Interviewer: The target is CTP synthetase from Halobacteriaceae.

Its sequence is: MHALVVGGAGTDIADALEAEGVDVTRLEGVVSGDRLEDAGVADADLLVVADSNEATAVPVAHEHNPDIRTVAYTGDGVPEFIKGVLDLTVDPALLDATAVAEELAA

The starting binder is: NNFSPLVKEFLARLREFLLEEGLAKSEKEADEIVDKAAELADPKDLKIYENLVKNDNIDGMKALMKVFREYVINQ

The two are predicted to dock like this:
Amino acid sequence: MHALVVGGAGTDIADALEAEGVDVTRLEGVVSGDRLEDAGVADADLLVVADSNEATAVPVAHEHNPDIRTVAYTGDGVPEFIKGVLDLTVDPALLDATAVAEELAA
Amino acid sequence: NNFSPLVKEFLARLREFLLEEGLAKSEKEADEIVDKAAELADPKDLKIYENLVKNDNIDGMKALMKVFREYVINQ
């Protein structure tokens, strides 16, 4: 399983996914389609957005890989119109990264 | 509403995109979608728009605009 974790706040979820045996590519800063392709989005199973400022990575990733599973793991939420195109939205205050990663890796 | 110059540019690019791609069938429809985008925006949304423009993230802007248009028409 290959996951992309977007956002510098994603250290906890990226570490938890690695502990489940998931191959994690971490992206910080501006996430463009080119950066997603360089990170292997076309073959990735999972995209986790850990920073609401990078929520546009979700629709961009779907354009490059329509089958990718998309998850938001952000404390400040995502715009309502992005929420509708996510497979899962999780508030870190409600579920810790270990529990979420176990769910995603299953 | 006193949007920043970057937000104003995002909204202008949204209007242009909707018309060029045929996603709005008239200038009136494009204006309605843009007005809704401005109405629904909270501070987090405005920051996302500003970052897209500032970083010239064309892929992100186009992808966001498609999703947002679909959201508005399903309201």

All structures and binding outcomes here come from computed models of the complex, not from measurements.

What does V67P/V72I do to the binder?

Designer: Predicted affinity is about the same. In the binder's helix 4, V67 rests against target P59, F81 and V85, which proline only grazes. Position 72 has no lasting contact either way, and binder K66 loses its salt bridge to target E63. Proline usually strains a helix, and the contacts don't explain this tolerance. The starting design remains the template, the best so far, on which each candidate is built.

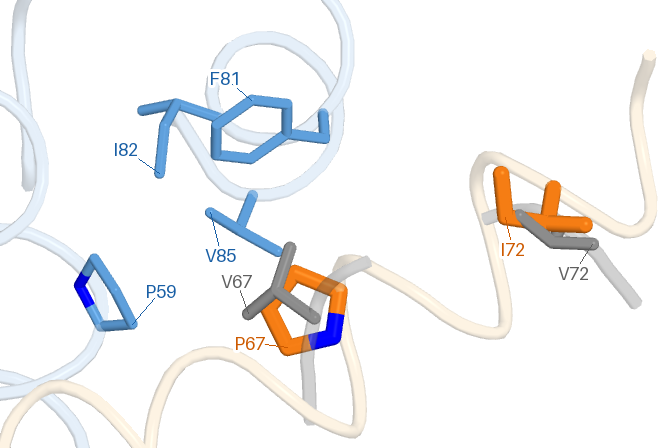
V67P/V72I with target P59, F81, I82 and V85; old side chains are gray, new ones orange and target residues blue. In every panel, a dashed line is a polar contact in that particular model; the text goes by what most predictions agree on, which may be fewer bonds.

Interviewer: How about F68I/E70K?

Designer: The pair is computed to be favorable and enters the template. Isoleucine keeps phenylalanine's contact with target F81, while position 70 stays off the interface. Binder L64 leaves F81, but L40 and A41 reach it, and D42 hydrogen-bonds to the backbone of target E80. The smaller residue at 68 may let the binder close around F81, though neither substitution is tested alone.

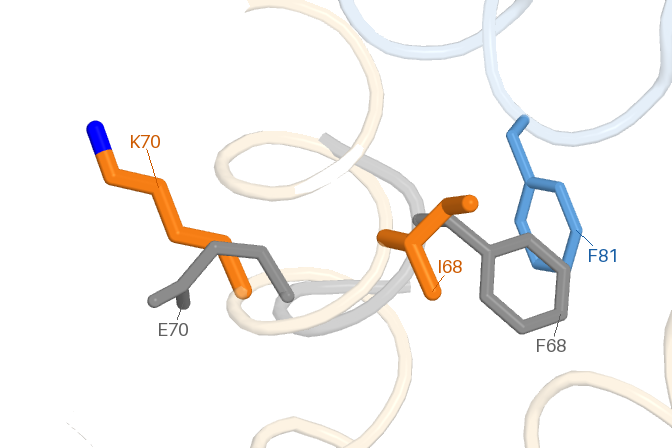
F68I/E70K, shown with target F81.

Interviewer: What happens with I48W?

Designer: Computed binding goes down sharply. I48, in helix 3, lies against target N53 and P79. With tryptophan there is no reliable model of the contacts, so crowding by its large ring is only a guess. The template keeps isoleucine.

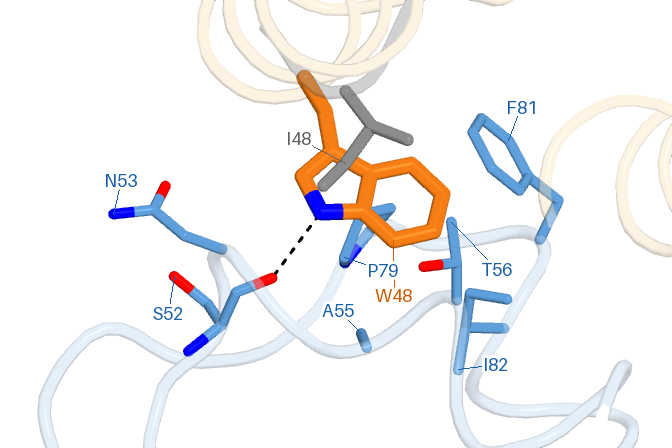
I48W among target residues including N53, T56 and P79.

Interviewer: And L40V?

Designer: That is a poorer predicted binder, so leucine stays. Valine still touches target F81 from helix 2, but binder A41 loses that ring and D42 loses its hydrogen bond to target E80. A shorter, beta-branched side chain may shift the adjoining loop.

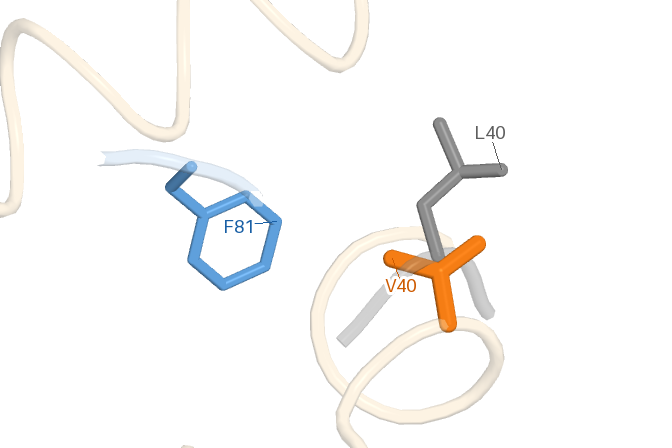
L40V beside target F81.

Interviewer: What does D59H do?

Designer: It is expected to hurt and is not kept. D59, in helix 4, hydrogen-bonds to the backbone of target G33. A small carboxylate suits a backbone amide, but histidine's placement is too uncertain to say what replaces that bond.

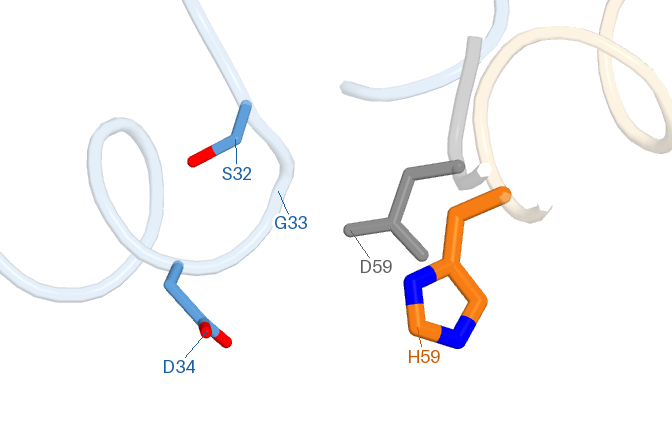
D59H with target S32, G33 and D34.

Interviewer: How does I48L/N51Y fare?

Designer: Predicted affinity is much higher, and this becomes the template. Both positions are in helix 3. Leucine retains target N53 and P79 and adds T56. Where N51 only brushes target N53, tyrosine lies against N53 and E54 and hydrogen-bonds to E54. The broader fit plausibly outweighs losing binder D42's bond to target E80, but the credit belongs to the pair.

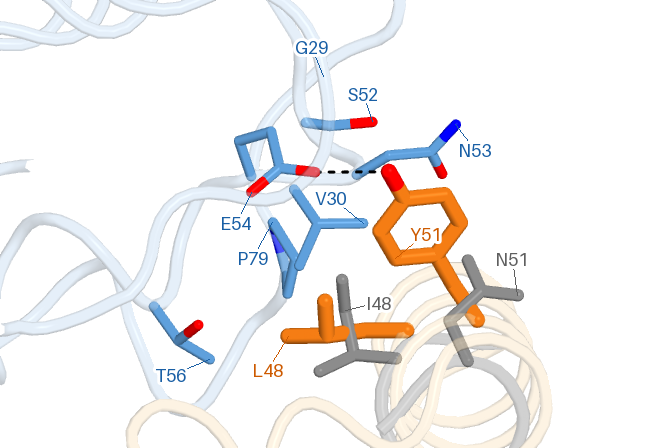
I48L/N51Y with target residues including N53, E54, T56 and P79.

Interviewer: What about D42R/D45W?

Designer: It is computed to be strongly unfavorable and is dropped. In the loop, D42 touches target E80, whereas arginine finds no stable partner. In helix 3, D45 fits against target P79, E80 and F81, hydrogen-bonding to the E80 and F81 backbone. Tryptophan keeps only contact with F81. Losing those bonds is a likely cause, although arginine could contribute.

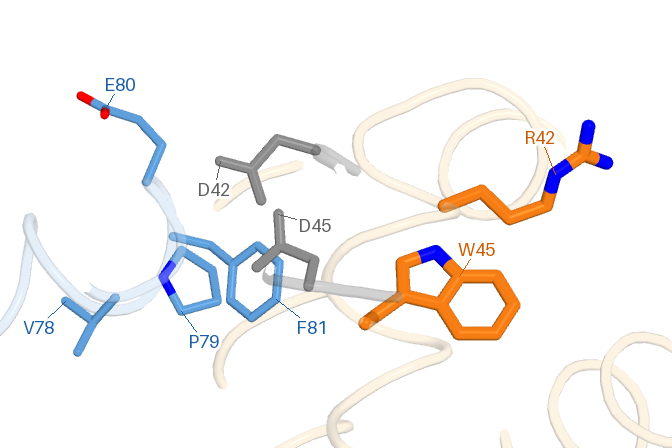
D42R/D45W with target V78, P79, E80 and F81.

Interviewer: And A37L/L40I?

Designer: This candidate is a far poorer predicted binder, so the template stands. In helix 2, A37 skims target F81 and L40 sits against it, but neither replacement holds a target contact. Binder A41 also loses F81, and D42 leaves target E80. Added bulk and altered branching may spoil the fit around the ring.

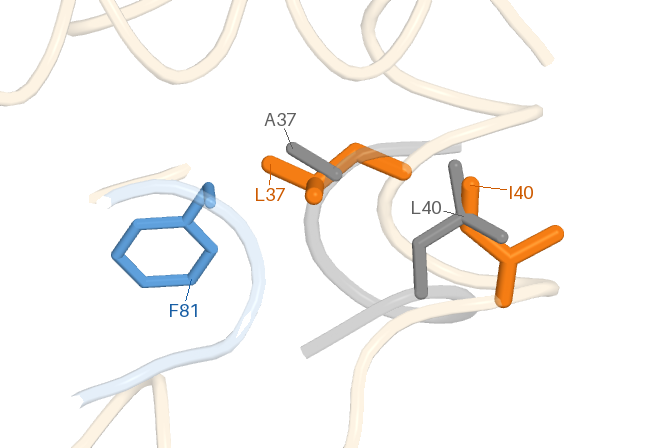
A37L/L40I, drawn with target F81.

Interviewer: What comes of L46A/V67L?

Designer: Computed binding goes down, and neither is retained. Position 46 makes no consistent target contact in either form. L67 keeps valine's partners and adds target I82, while binder L64 gains F81 and I82. However, binder L40 and A41 lose F81, suggesting that extra packing from helix 4 doesn't compensate for theirs.

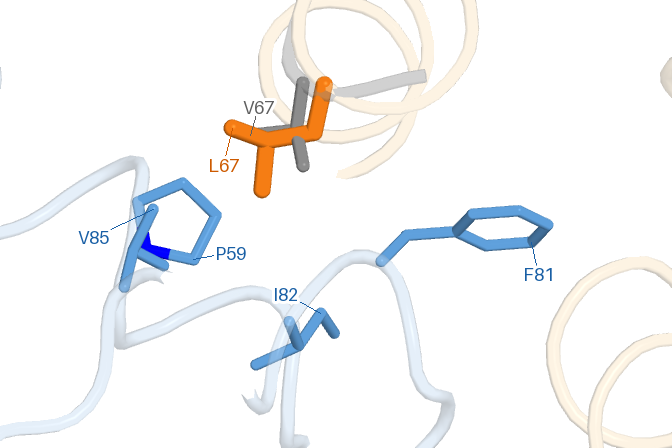
V67L with target P59, F81, I82 and V85.

Interviewer: What is the effect of K66Q?

Designer: It is expected to hurt considerably, so lysine stays. K66, in helix 4, forms a salt bridge with target E63, and neutral glutamine holds no contact. Binder A63 and L64 also lose target V60 and T56, respectively. The charge pair probably matters, but it can't be the whole explanation, since V67P/V72I loses it at no predicted cost.

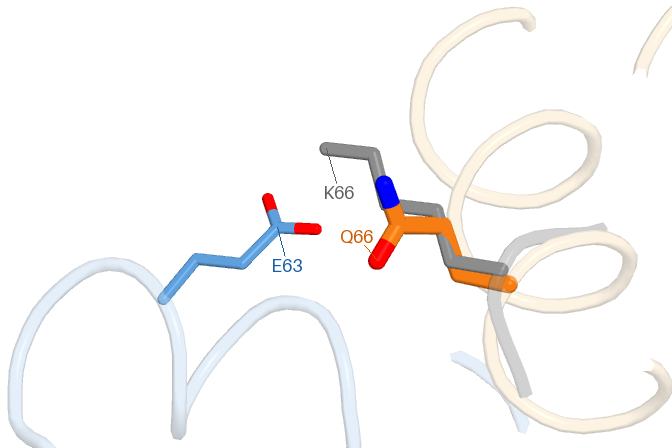
K66Q, shown with target E63.

Interviewer: And A41L?

Designer: Predicted affinity is much lower, and the template keeps alanine. This loop residue nestles against target F81, yet the larger leucine hardly meets it. Binder D42 leaves target E80, and D45 loses its bond to the E80 backbone. There seems to be room for only a small side chain.

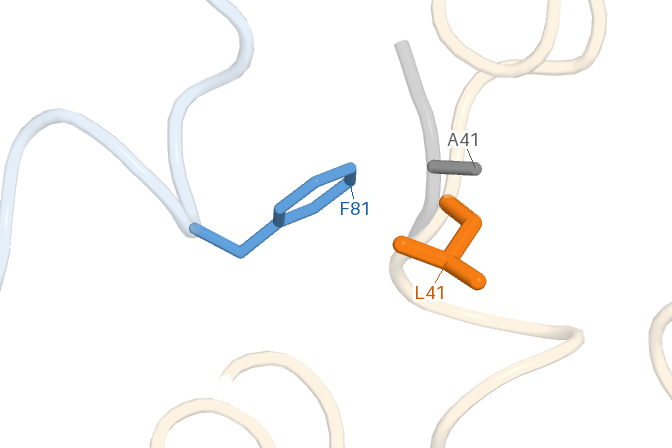
A41L, drawn with target F81.

Interviewer: How does D42T compare?

Designer: It gives a better predicted binder and joins the template. Aspartate puts a negative charge close to target E80, while threonine keeps the contact without the charge, which plausibly relieves repulsion. Binder Y71 also settles against E80, and L48 reaches target I82, although binder A63 and L64 lose target V60 and T56.

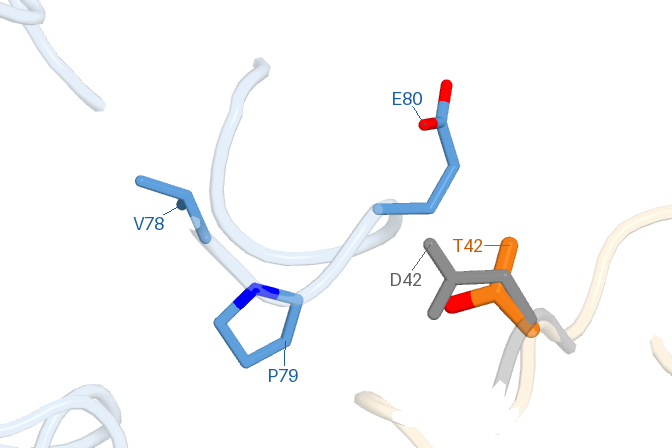
D42T with target V78, P79 and E80.

Interviewer: What about D59T/V67W?

Designer: Computed binding goes down steeply, leaving the template unchanged. Threonine preserves the hydrogen bond to target G33. Tryptophan trades valine's contact with target P59 for G84, V85 and a hydrogen bond to the F81 backbone. Binder K66 loses its salt bridge, so the bulky ring may displace helix 4, but the substitutions can't be judged separately.

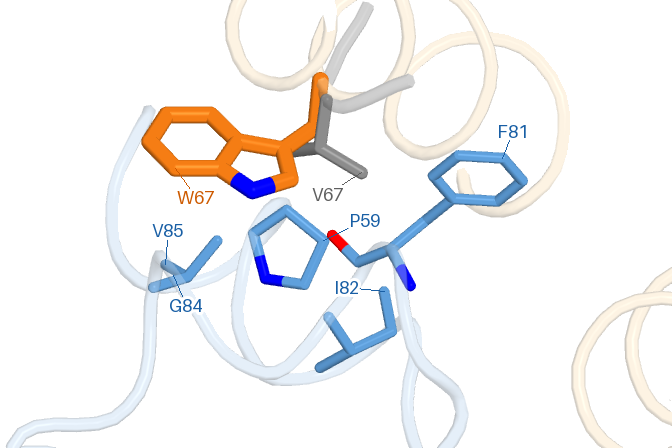
V67W with target P59, F81, I82, G84 and V85.

Interviewer: What does D45I/I68M do?

Designer: It is computed to be very unfavorable and is set aside. Methionine at 68 still meets target F81. Isoleucine at 45 touches target P79 and F81, but its side chain cannot make aspartate's hydrogen bonds. Binder L40, A41 and T42 lose their contacts too, perhaps because those bonds hold the neighboring stretch in place.

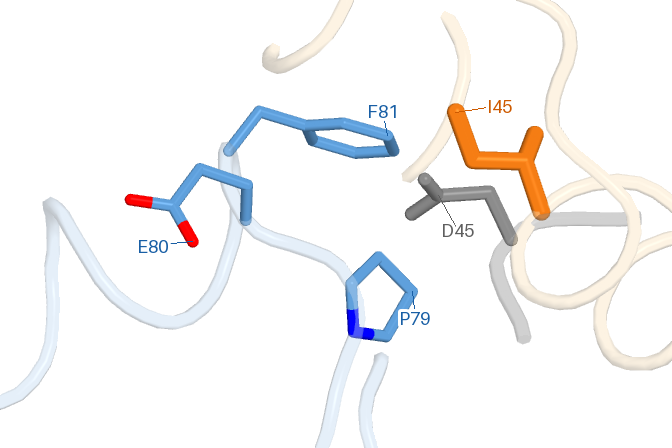
D45I with target P79, E80 and F81.

Interviewer: And L40V/D45L?

Designer: Predicted affinity is far lower, so neither carries forward. V40 falls away from target F81, while L45 touches only that residue and lacks the bonds to the backbone. L40V alone is unfavorable in the predictions for an earlier template, so both may contribute.

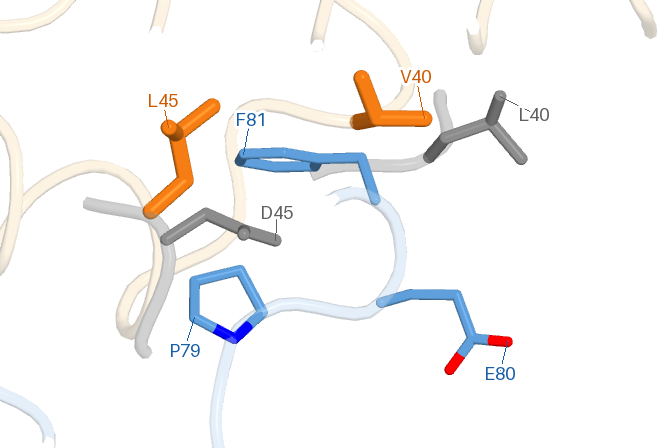
L40V/D45L with target P79, E80 and F81.

Interviewer: What happens with K44E?

Designer: Computed binding is essentially unchanged, and the template keeps lysine. K44, in helix 3, hydrogen-bonds to the backbone of target D76 and touches G77 and P79. Glutamate gives up that bond and rests on target V78 and P79. Neither the bond nor the positive charge appears essential.

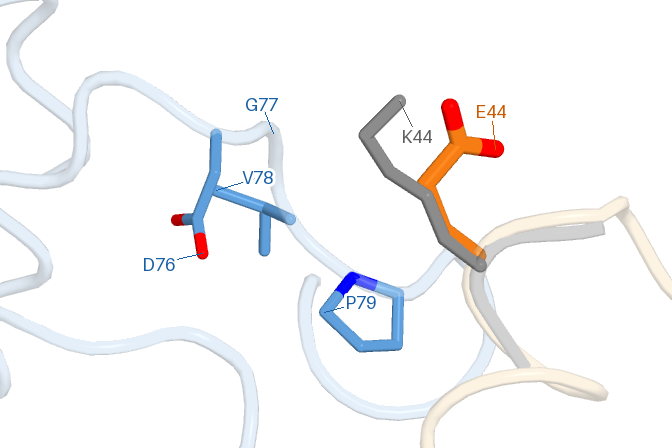
K44E with target D76, G77, V78 and P79.

Interviewer: How about K44T/D45M?

Designer: The pair is expected to hurt greatly and is not adopted. T44 retains only target P79, and M45 only F81, with their hydrogen bonds gone. Binder A41 and T42 also disengage. Given the tolerance for K44E, position 45 is the likelier cause, though it isn't isolated.

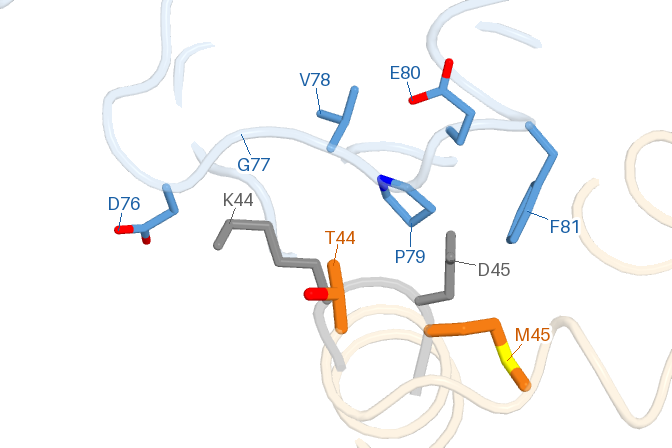
K44T/D45M with the target stretch from D76 to F81.

Interviewer: And L48F/V67I?

Designer: That is a much poorer predicted binder, and the template holds. Phenylalanine gains target A55 but loses I82, while I67 adds target F81 and V85 to P59. Meanwhile, binder L40 and A41 lose F81, and T42 loses target E80. The larger side chains may prop that part of the binder away.

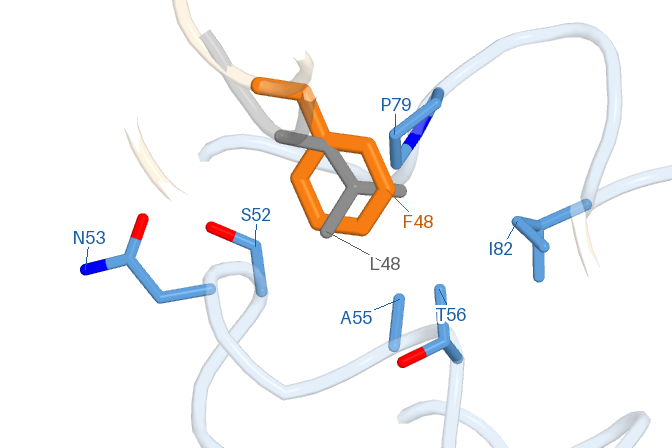
L48F among target residues including N53, A55, T56, P79 and I82.

Interviewer: Which candidate ranks highest overall?

Designer: The one carrying D42T/I48L/N51Y/F68I/E70K. Its predicted affinity is much higher than the starting design's, and its interface is modelled with confidence.

Its sequence is: NNFSPLVKEFLARLREFLLEEGLAKSEKEADEIVDKAAELATPKDLKLYEYLVKNDNIDGMKALMKVIRKYVINQ

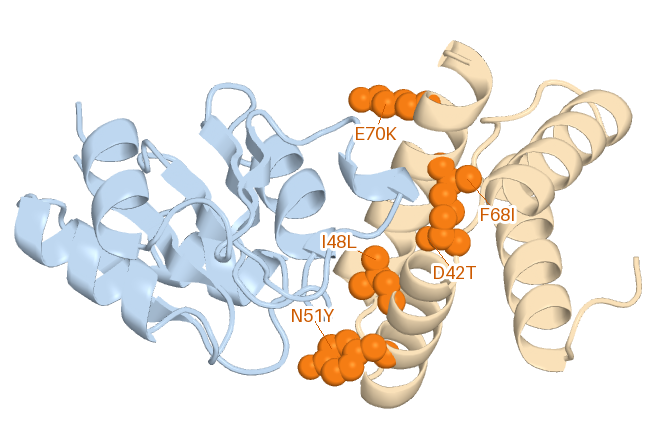
The whole final complex, with the target pale blue, the binder pale orange and side chains that differ from the start as orange spheres.

Interviewer: What does this target want from a binder?

Designer: The predictions favor a close fit around target P79, E80 and F81. Binder L40, a small A41, I68 and Y71 surround the F81 ring. Aspartate at 45 bonds to the target backbone there, and every candidate replacing it is a far poorer predicted binder, though each carries another substitution. At 42, neutral threonine is preferred to aspartate beside target E80.

Along helix 3, the models favor leucine at 48 together with tyrosine at 51, covering target N53, E54 and T56. On helix 4, they favor aspartate at 59 for the backbone of target G33, lysine at 66 opposite target E63, and a compact residue at 67 against target P59. Binder position 44 tolerates either charge.

The predictions argue against large aromatics at 48, extra bulk at 41 or 67, beta-branched residues at 40 and hydrophobic replacements at 45. Added contacts elsewhere are not expected to help when they cost binder L40 and A41 their hold on target F81.